# A nanobody against a bacterial HD-superfamily hydrolase: a case study in recognition

The target is a bacterial hydrolase of the HD superfamily, a group named for the conserved histidine and aspartate residues that typically bind metal. The sequence shown may be a single domain of it.

Target sequence: MNSRISKPLLGLLRSRFELDWHGIHGVRHWARVRRNGLLLAQSTGADVAVVEYFAFVHDVARVNDDYDPWHGERAAEFAFSLCPQTIDLKRSQLKKLTDACREHSEGYTEADITVMTCWDADRLDLGRVGIRPNPEYLCTSAAKDPGVLEAAYRRSLPDYHV

The binder is a nanobody, a single-domain antibody fragment with three variable loops (CDRs).

Starting nanobody: QVQLQESGGGLVQAGGSLRLSCAASGTISSTYANGWYRQAPGKERELVASISSDGETYYADSVKGRFTISRDNAKNTVYLQMNSLKPEDTAVYYCAVKLRDEDTGPFSKKYWGQGTQVTVSS

The predicted pose of the binder on its target:
């Protein structure tokens, strides 16, 4: 498995993350978002490097598991500070990463295809908090595919076994 | 709808202080969180400070220890106390409010103020 999520980066994420590492916004959620995003990227053509970094960074700056509306902005600031040393992205890719993080909780459905792929990857994981993803708030036709949506939703449920 | 009006900006000497206010009007009946952003000429807008509905605060590293965000829920007003001001703090400062939107589920709506200029002279 070739992952851009290096051990040094994981260490920085773990030290930054204030909540339960295995909680509803922790590393297991990030892994499912990465899986969702890579699957979607096969159809959307999204930049897979941005998608993988987004999955692990987007929630790292949360301070609670409930209402934390600025966590995306904090995640974007953190990601920016790690480039280029630990997050290896060009300037245009970093802008997509930080845009995706900053606005991922806002319900938007129109943006660059890589940003939209990131948002869909995250929104498909809503079963972890008891919410079935609403196609109206998905961005890409790939994520709106009923089979794709159902499979991702099932993987996000607390009782899923794979 | 929520409308936001910033005030308290102006010209101040380096080392001085300013207190920004952001008064919210309209219906605010659900979870309500506030942020202050700033934008210097030719730069992107950046989050400076935020305060959640339960009172938890965040500060950008560049202002930590110098700026304090606070809120008066009775007046629907959020404040940014800015101490030990530096020329690099010169920017237009914008307040923002994020409301949990029960109609959209897990998402929030963000409202912006018009901005107030802060200029820090040497």
């Amino acid at each position: 498995m070739n992952s851009r999520i290096s051990k040094p980066l994981l260490g920085l994420l773990r030290s930054r993350f204030e909540l339960d590492w295995h909680g509803i916004h922790g590393v297991r959620h990030w892994a499912r978002v990465r899986r969702n995003g890579l699957l979607l990227a096969q159809s959307t053509g999204a930049d897979v490097a941005v998608v993988e970094y987004f999955a692990f960074v987007h929630d790292v700056a949360r301070v609670n598991d409930d209402y934390d509306p600025w966590h995306g902005e904090r995640a974007a600031e953190f990601a920016f500070s790690l480039c280029p040393q630990t997050i290896d992205l060009k300037r245009s890719q970093l802008k997509k990463l930080t845009d995706a993080c900053r606005e991922h909780s806002e319900g938007y459905t129109e943006a660059d295809i890589t940003v939209m792929t990131c948002w869909d990857a995250d929104r498909l994981d809503l079963g972890r908090v008891g919410i079935r993803p609403n196609p109206e708030y998905l961005c890409t036709s790939a994520a709106k595919d009923p089979g794709v949506l159902e499979a991702a939703y099932r993987r996000s449920l607390p009782d899923y076994h794979v | 709808q929520v409308q936001l009006q910033e005030s308290g900006g102006g010209l101040v000497q380096a080392g001085g202080s300013l207190r920004l206010s952001c008064a919210a009007s309209g219906t605010i009946s659900s979870t309500y969180a506030n942020g202050w952003y700033r934008q210097a000429p030719g730069k992107e807008r950046e989050l400076v400070a935020s305060i959640s509905s339960d009172g938890e605060t965040y500060y950008a590293d560049s202002v930590k220890g110098r700026f304090t965000i606070s809120r008066d829920n009775a007046k629907n007003t959020v404040y940014l106390q800015m101490n030990s001001l530096k020329p690099e703090d010169t920017a237009v400062y914008y307040c923002a409010v994020k409301l949990r939107d029960e109609d959209t589920g897990p998402f929030s709506k963000k409202y912006w103020g018009q901005g107030t200029q802060v200029t820090v002279s040497s």

Both chains are numbered sequentially as shown, not by an antibody scheme. Structures and binding effects alike were computed from modelled interfaces, not measured.

The modelled site centres on a target loop running from Asp66 to Trp70, which offers aromatic surface, a proline and acidic side chains. Beside it lie the helix residues Glu73, Arg74 and Glu77, and a second loop, Ser105 to Gly107. Arg123, Leu126, Ile131 and Tyr137 complete the far edge. In the starting model, nanobody CDR3 covers most of this surface: lysine 98 pairs with Glu73 and Glu106, arginine 100 with Asp66, and phenylalanine 107 rests against the second loop. CDR1, CDR2 and framework residues gather around Trp70. Each trial below is compared with the working design, the best found up to that point.

## Trial 1: asparagine 34 to serine, serine 50 to arginine, arginine 100 to glutamate, phenylalanine 107 to serine

This combination is predicted to be strongly deleterious, and the working design stayed as it was. Arginine 100 had formed a salt bridge with Asp66, while phenylalanine 107 had lain against Ser105, Glu106, Gly107, Arg123 and Tyr137. Serine 50 touched Trp70, and asparagine 34 only grazed it. The model found no dependable arrangement for the variant. Placing glutamate opposite Asp66 probably hurt, but the four substitutions cannot be separated.

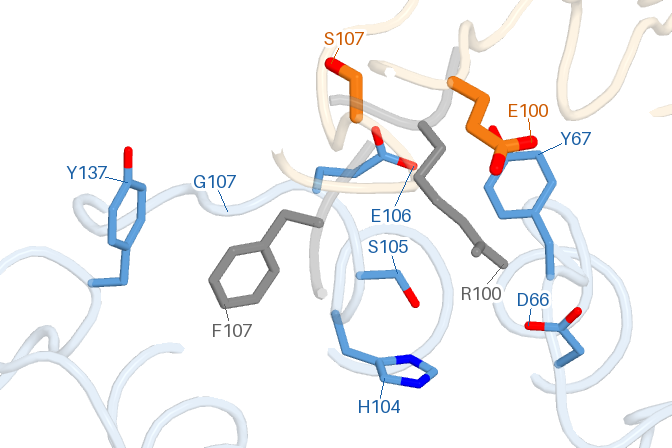
Arginine 100 to glutamate and phenylalanine 107 to serine, laid onto the earlier pose near Asp66, Tyr67, Ser105, Glu106 and Tyr137 (old side chains gray, new ones orange, target residues blue). Dashes in these pictures mark polar contacts in a single prediction; a bond that most other predictions lack is treated as absent in the text.

## Trial 2: glycine 35 to valine

This single CDR1 substitution is predicted to be strongly deleterious and was not carried forward. Glycine 35 made only marginal contact with Trp70, yet with valine there the model no longer settled on a binding pose. The added bulk may not be tolerated at this position.

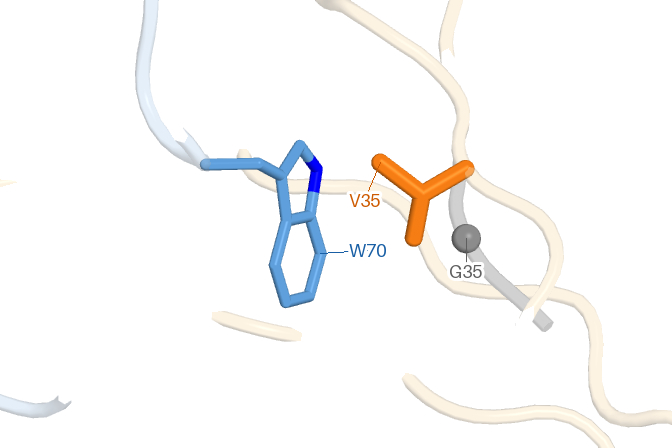
Glycine 35 to valine, with target Trp70.

## Trial 3: threonine 31 to tyrosine, alanine 33 to methionine, leucine 99 to valine, lysine 110 to arginine

Together these are predicted to be deleterious, so the working design was kept. Threonine 31 had touched Tyr67, alanine 33 had rested on Pro69 and Trp70, and lysine 110 had paired with Glu73. Leucine 99 contributed a hydrogen bond to Tyr67 through its backbone. No reliable pose emerged for the variant. Lysine to arginine preserves the positive charge, so the larger side chains in CDR1 are a more likely source of trouble, though the set does not prove it.

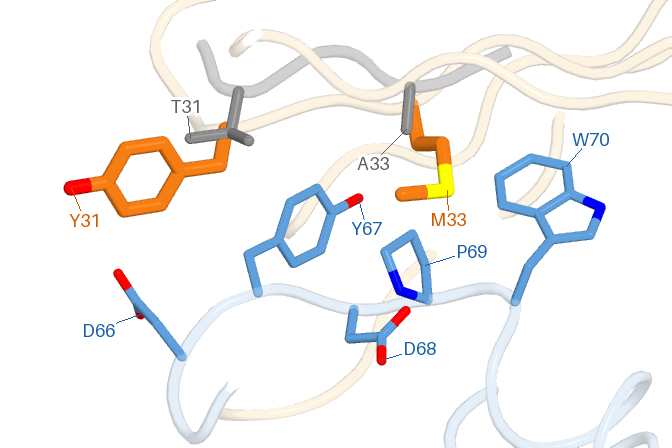
Threonine 31 to tyrosine and alanine 33 to methionine, with target Asp66, Tyr67, Asp68, Pro69 and Trp70.

## Trial 4: arginine 100 to asparagine

The substitution is predicted to be strongly deleterious, and arginine was retained. In the working design, arginine 100 formed a salt bridge with Asp66, lay against Tyr67 and hydrogen-bonded to Tyr67 through its backbone. Asparagine is polar but uncharged and shorter, so it cannot replace the salt bridge. That loss is a plausible reason why the modelled complex became uncertain.

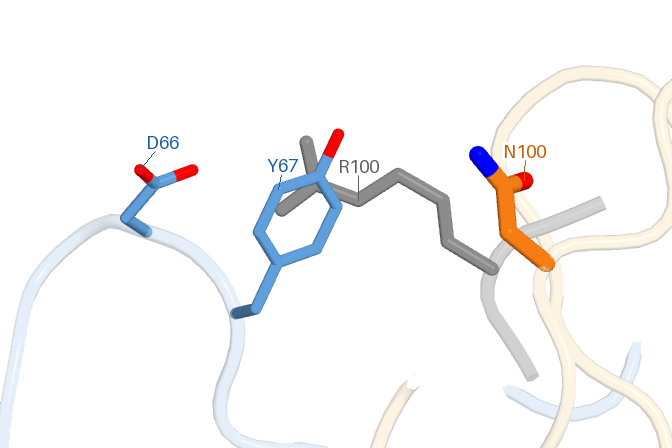
Arginine 100 to asparagine, with target Asp66 and Tyr67.

## Trial 5: alanine 96 to leucine

This change at the start of CDR3 is predicted to be deleterious, leaving the working design in place. Alanine 96 brushed against Trp70 without a substantial contact. Leucine is also nonpolar, so its greater size, rather than its polarity, is the likelier problem; the model gave no trustworthy pose from which to check.

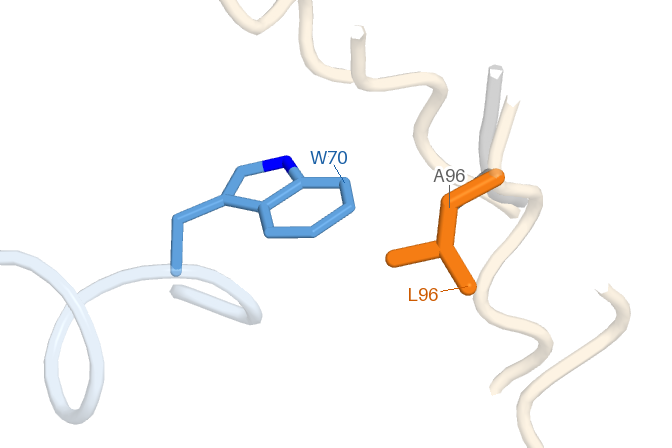
Alanine 96 to leucine, with target Trp70.

## Trial 6: alanine 33 to isoleucine

The outcome is predicted to be deleterious, and alanine was kept. Its small side chain sat against Pro69 and Trp70. Isoleucine could in principle offer more nonpolar surface to both, but the variant lacked a well-defined pose, which suggests that the space here suits a small residue.

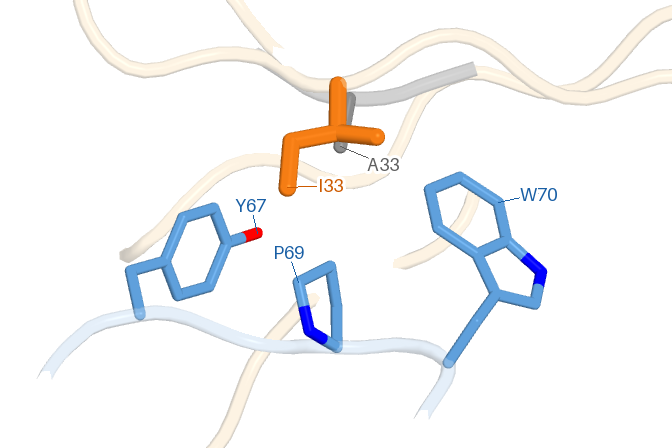
Alanine 33 to isoleucine, with target Tyr67, Pro69 and Trp70.

## Trial 7: glutamate 56 to tyrosine

This CDR2 substitution is predicted to be beneficial, and it entered the working design. Glutamate 56 had made only slight contact with Val63; tyrosine 56 rests against both Val63 and Arg74. A broad aromatic side chain probably suits nonpolar Val63 better than a charged one does.

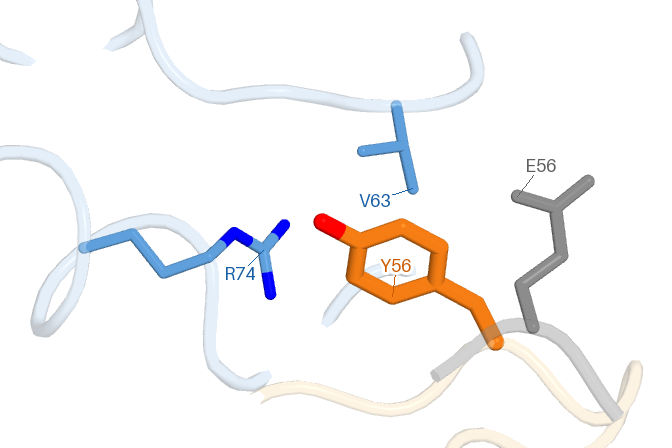
Glutamate 56 to tyrosine, with target Val63 and Arg74.

## Trial 8: serine 108 to tyrosine

The substitution is predicted to be strongly beneficial, and it too was carried forward. Serine 108 had touched Tyr67 and shared a backbone-to-backbone hydrogen bond with Ser105. Tyrosine keeps that bond, adds side-chain hydrogen bonds to the backbone of Asp66 and Asp68, and spreads over Tyr67, Pro69 and Ser105. Its pairing of aromatic surface with a polar hydroxyl probably suits this mixed loop.

Nearby contacts shifted as well. Alanine 33 gained a backbone hydrogen bond to Tyr67, and serine 53 came to rest on the same residue. Arginine 100 gave up its contacts with Tyr67 but kept its salt bridge with Asp66.

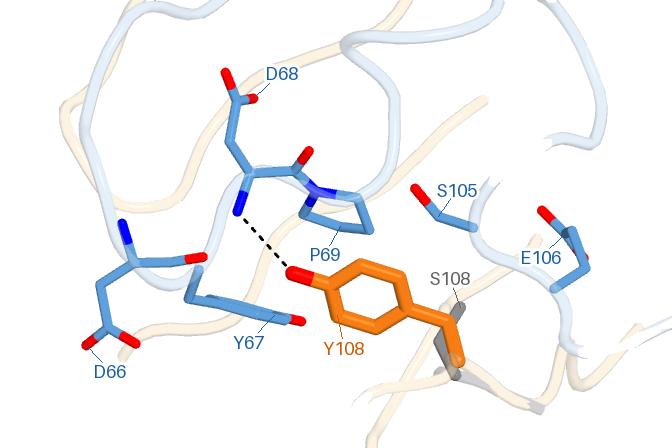
Serine 108 to tyrosine, with target Asp66, Tyr67, Asp68, Pro69, Ser105 and Glu106.

## Trial 9: arginine 100 to histidine, aspartate 103 to glutamate, tyrosine 108 to aspartate, lysine 110 to glycine

This set is predicted to be strongly deleterious and was dropped. Histidine 100 lost the salt bridge with Asp66, and glutamate 103 lost the backbone hydrogen bond to Tyr137. Aspartate 108 still bonded to Tyr67 and Ser105 but sat near Glu106, a residue of like charge. Lysine 110, already marginal, gave way to a glycine without steady contact. The weaker charge pairing offers a likely explanation, though not one that singles out a substitution.

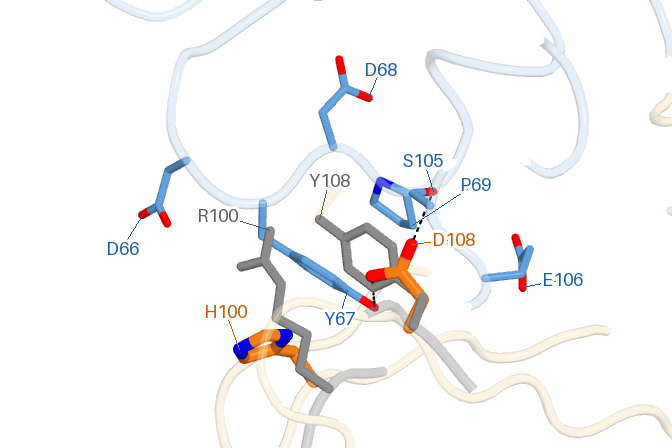
Arginine 100 to histidine and tyrosine 108 to aspartate, with target Asp66, Tyr67, Asp68, Pro69, Ser105 and Glu106.

## Trial 10: glycine 35 to methionine, tyrosine 58 to glutamine, valine 97 to methionine, tyrosine 108 to arginine

The combination is predicted to be deleterious, and the working design was unchanged. Here the nanobody adopted a different pose. Glutamine 58 exchanged its predecessor's contacts with Arg74 and Glu77 for hydrogen bonds to Asp68 and the backbone of Tyr67. Methionine 35 reached Tyr67, but arginine 108 held no steady contact, so everything tyrosine 108 had supplied was gone. That loss probably mattered, although the altered pose obscures each substitution's share.

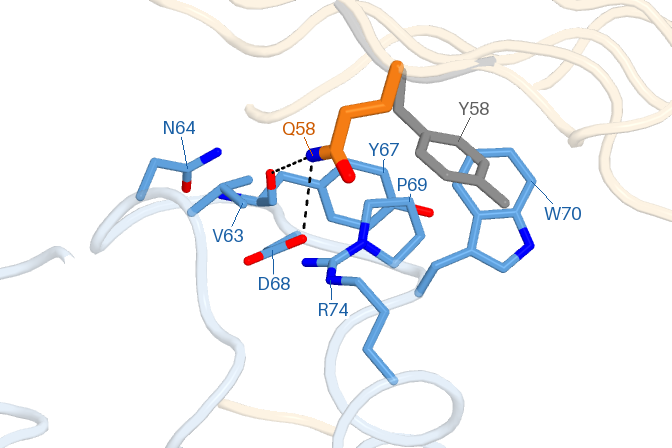
Tyrosine 58 to glutamine, with the old binder laid onto the new pose near target Val63, Asn64, Tyr67, Asp68, Trp70 and Arg74.

## Trial 11: serine 50 to glutamate, tyrosine 56 to leucine, alanine 96 to glutamine, tyrosine 108 to tryptophan

These four are predicted to be strongly deleterious together, and none was adopted. Serine 50 and alanine 96 had both rested on Trp70, tyrosine 56 on Val63, and tyrosine 108 across the Asp66 to Pro69 loop. The model could not place the variant with confidence. Tryptophan is aromatic but lacks tyrosine's hydroxyl, which may have counted against it; the other changes leave this open.

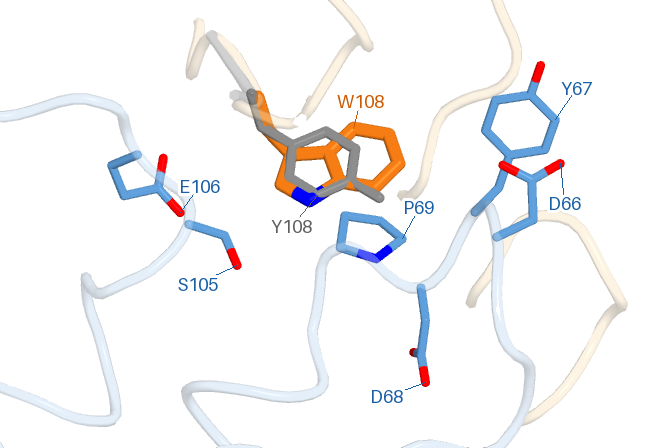
Tyrosine 108 to tryptophan, with target Asp66, Tyr67, Asp68, Pro69, Ser105 and Glu106.

## Trial 12: asparagine 34 to glutamate

Alone, this substitution is predicted to be deleterious, and asparagine stayed. Both side chains only skimmed Trp70, and the pose remained defined, but aspartate 103 lost its backbone hydrogen bond to Tyr137. The new negative charge gained no partner on the target, a possible cost that the contacts do not confirm.

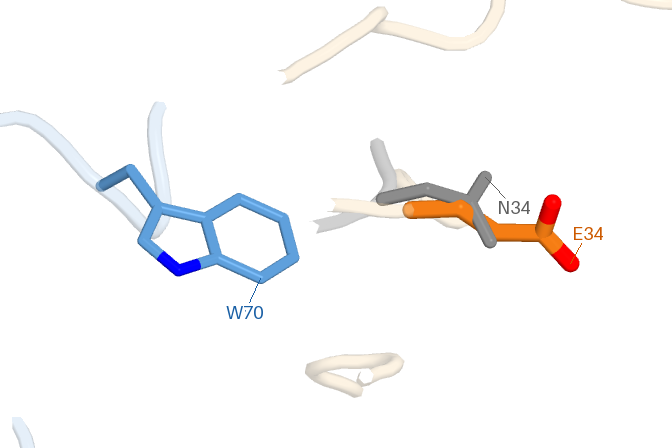
Asparagine 34 to glutamate, with target Trp70.

## Trial 13: tyrosine 56 to leucine, tyrosine 58 to aspartate, arginine 100 to serine, tyrosine 108 to alanine

This group is predicted to be strongly deleterious, and the working design remained in force. Before the change, arginine 100 paired with Asp66, tyrosine 108 bonded to the neighbouring loop, and tyrosine 58 hydrogen-bonded to Glu77. The variant had no dependable pose. Serine cannot supply arginine's charge, nor alanine tyrosine's aromatic and polar contacts, so both losses probably contributed.

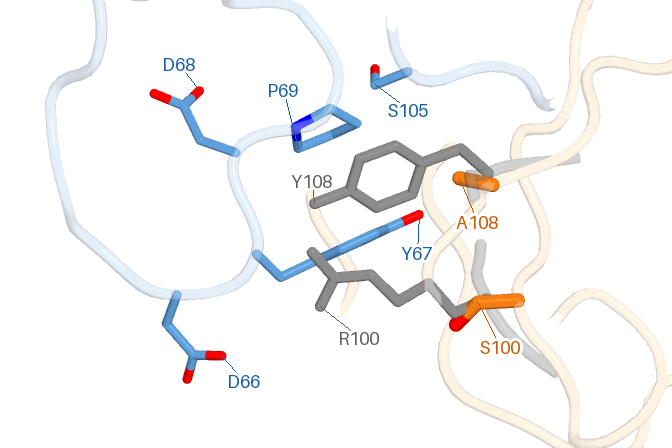
Arginine 100 to serine and tyrosine 108 to alanine, with target Asp66, Tyr67, Asp68, Pro69 and Ser105.

## Trial 14: tyrosine 32 to methionine

The change is predicted to be neutral, and tyrosine was kept. Either residue touches Tyr67 only lightly, which fits the absence of a clear effect.

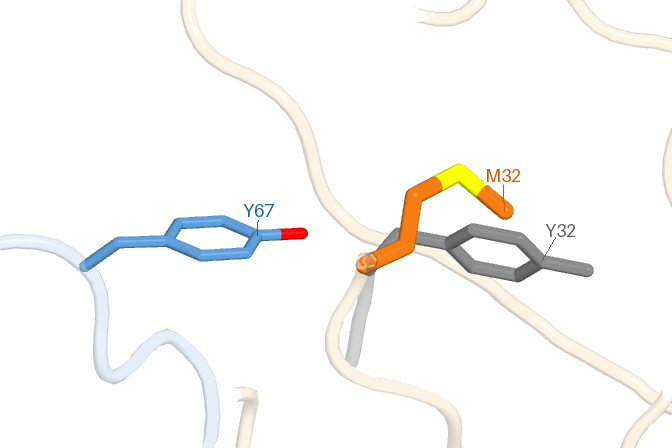
Tyrosine 32 to methionine, with target Tyr67.

## Trial 15: threonine 104 to methionine

This substitution is also predicted to be neutral, and it was not adopted. Threonine 104 sat at the margin of Tyr137, whereas methionine makes fuller contact with it. The extra nonpolar contact evidently brought no clear predicted gain by itself.

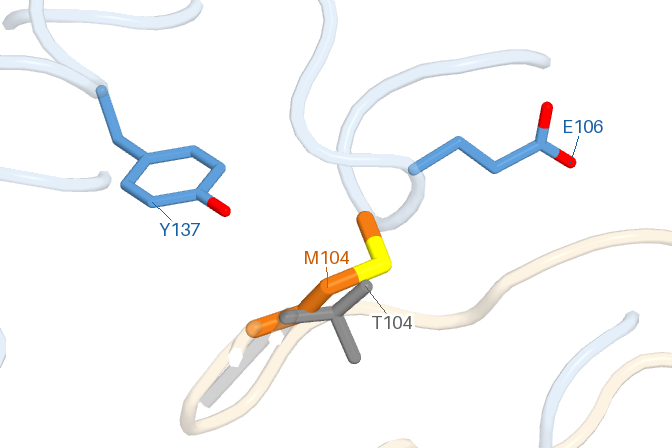
Threonine 104 to methionine, with target Glu106 and Tyr137.

## Trial 16: tyrosine 58 to aspartate, threonine 104 to methionine, glycine 105 to proline, proline 106 to valine

As a set, these are predicted to be beneficial, and all four joined the working design. Methionine 104 again rests on Tyr137. Aspartate 58 keeps contact with Arg74, its opposite in charge, but loses the hydrogen bond to Glu77 and now sits near that like-charged residue. Valine 106 still touches Leu126 but no longer Ile131, and position 105 has no steady contact in either form. The contacts do not explain the gain, which cannot be assigned to any one change.

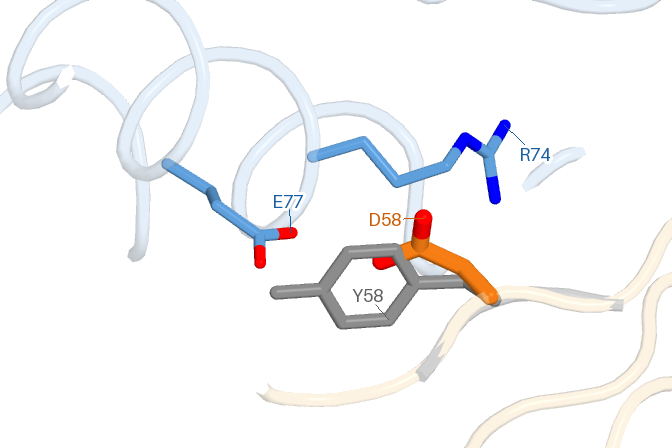
Tyrosine 58 to aspartate, with target Arg74 and Glu77.

## Trial 17: tyrosine 59 to histidine

The substitution is predicted to be neutral, and tyrosine was retained. Both residues lie at the fringe of the interface, barely reaching Glu77, so little change would be expected.

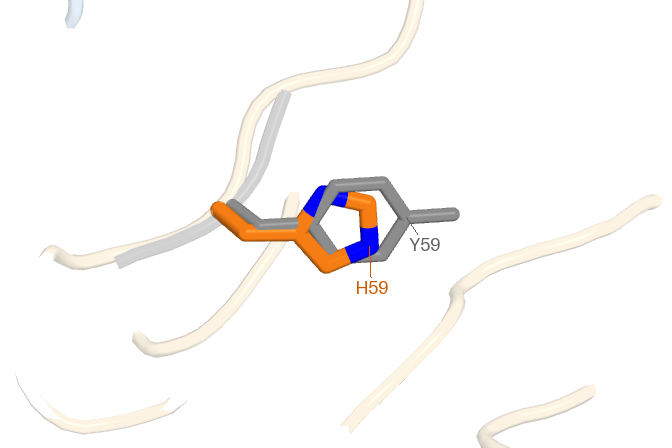
Tyrosine 59 to histidine, a position with no target residue close enough to be drawn.

## The final design

The overall best is the working design from trial 16, which combines tyrosine 56, aspartate 58, methionine 104, proline 105, valine 106 and tyrosine 108. It is predicted to be strongly beneficial relative to the start, with a confidently modelled interface.

Final nanobody: QVQLQESGGGLVQAGGSLRLSCAASGTISSTYANGWYRQAPGKERELVASISSDGYTDYADSVKGRFTISRDNAKNTVYLQMNSLKPEDTAVYYCAVKLRDEDMPVFYKKYWGQGTQVTVSS

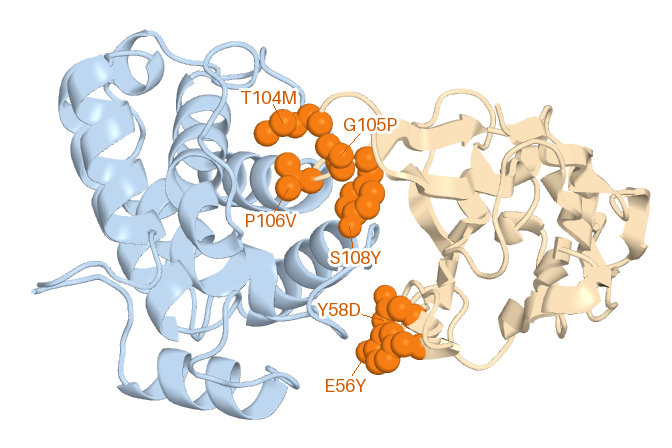
The whole final complex, with the target pale blue, the binder pale orange and the side chains that differ from the start shown as orange spheres.

## What this target wants from a binder

The predictions favor a binder that reads the Asp66 to Trp70 loop with both charge and aromatic surface. Position 100 calls for a positive, arginine-like side chain facing Asp66: asparagine alone was strongly unfavorable, and glutamate, histidine and serine appeared only in losing combinations. Position 108 favors tyrosine, which clearly improved on serine; aspartate, arginine, tryptophan and alanine fared poorly there, but always alongside other changes.

Around Trp70, small residues are favored. Alanine at 33 and 96 and glycine at 35 each did better than a bulkier nonpolar replacement tested alone. Glutamate at 34 is also best avoided. At position 56, an aromatic side chain against Val63 and Arg74 is preferred to glutamate.

Other lessons are less certain. Lysine 98, with its salt bridge to Glu106, and phenylalanine 107, against the second loop, appear to be important anchors, but lysine 98 was never varied and phenylalanine 107 only within a group. Aspartate 58 occurred in both a favorable and an unfavorable set, so its own value is unknown. Positions 32 and 59 tolerated the single changes tried, and methionine at 104 helped only in company, if it helped at all. The predictions therefore favor keeping the charged and aromatic anchors, preserving the small residues near Trp70, and avoiding negative charge opposite Asp66.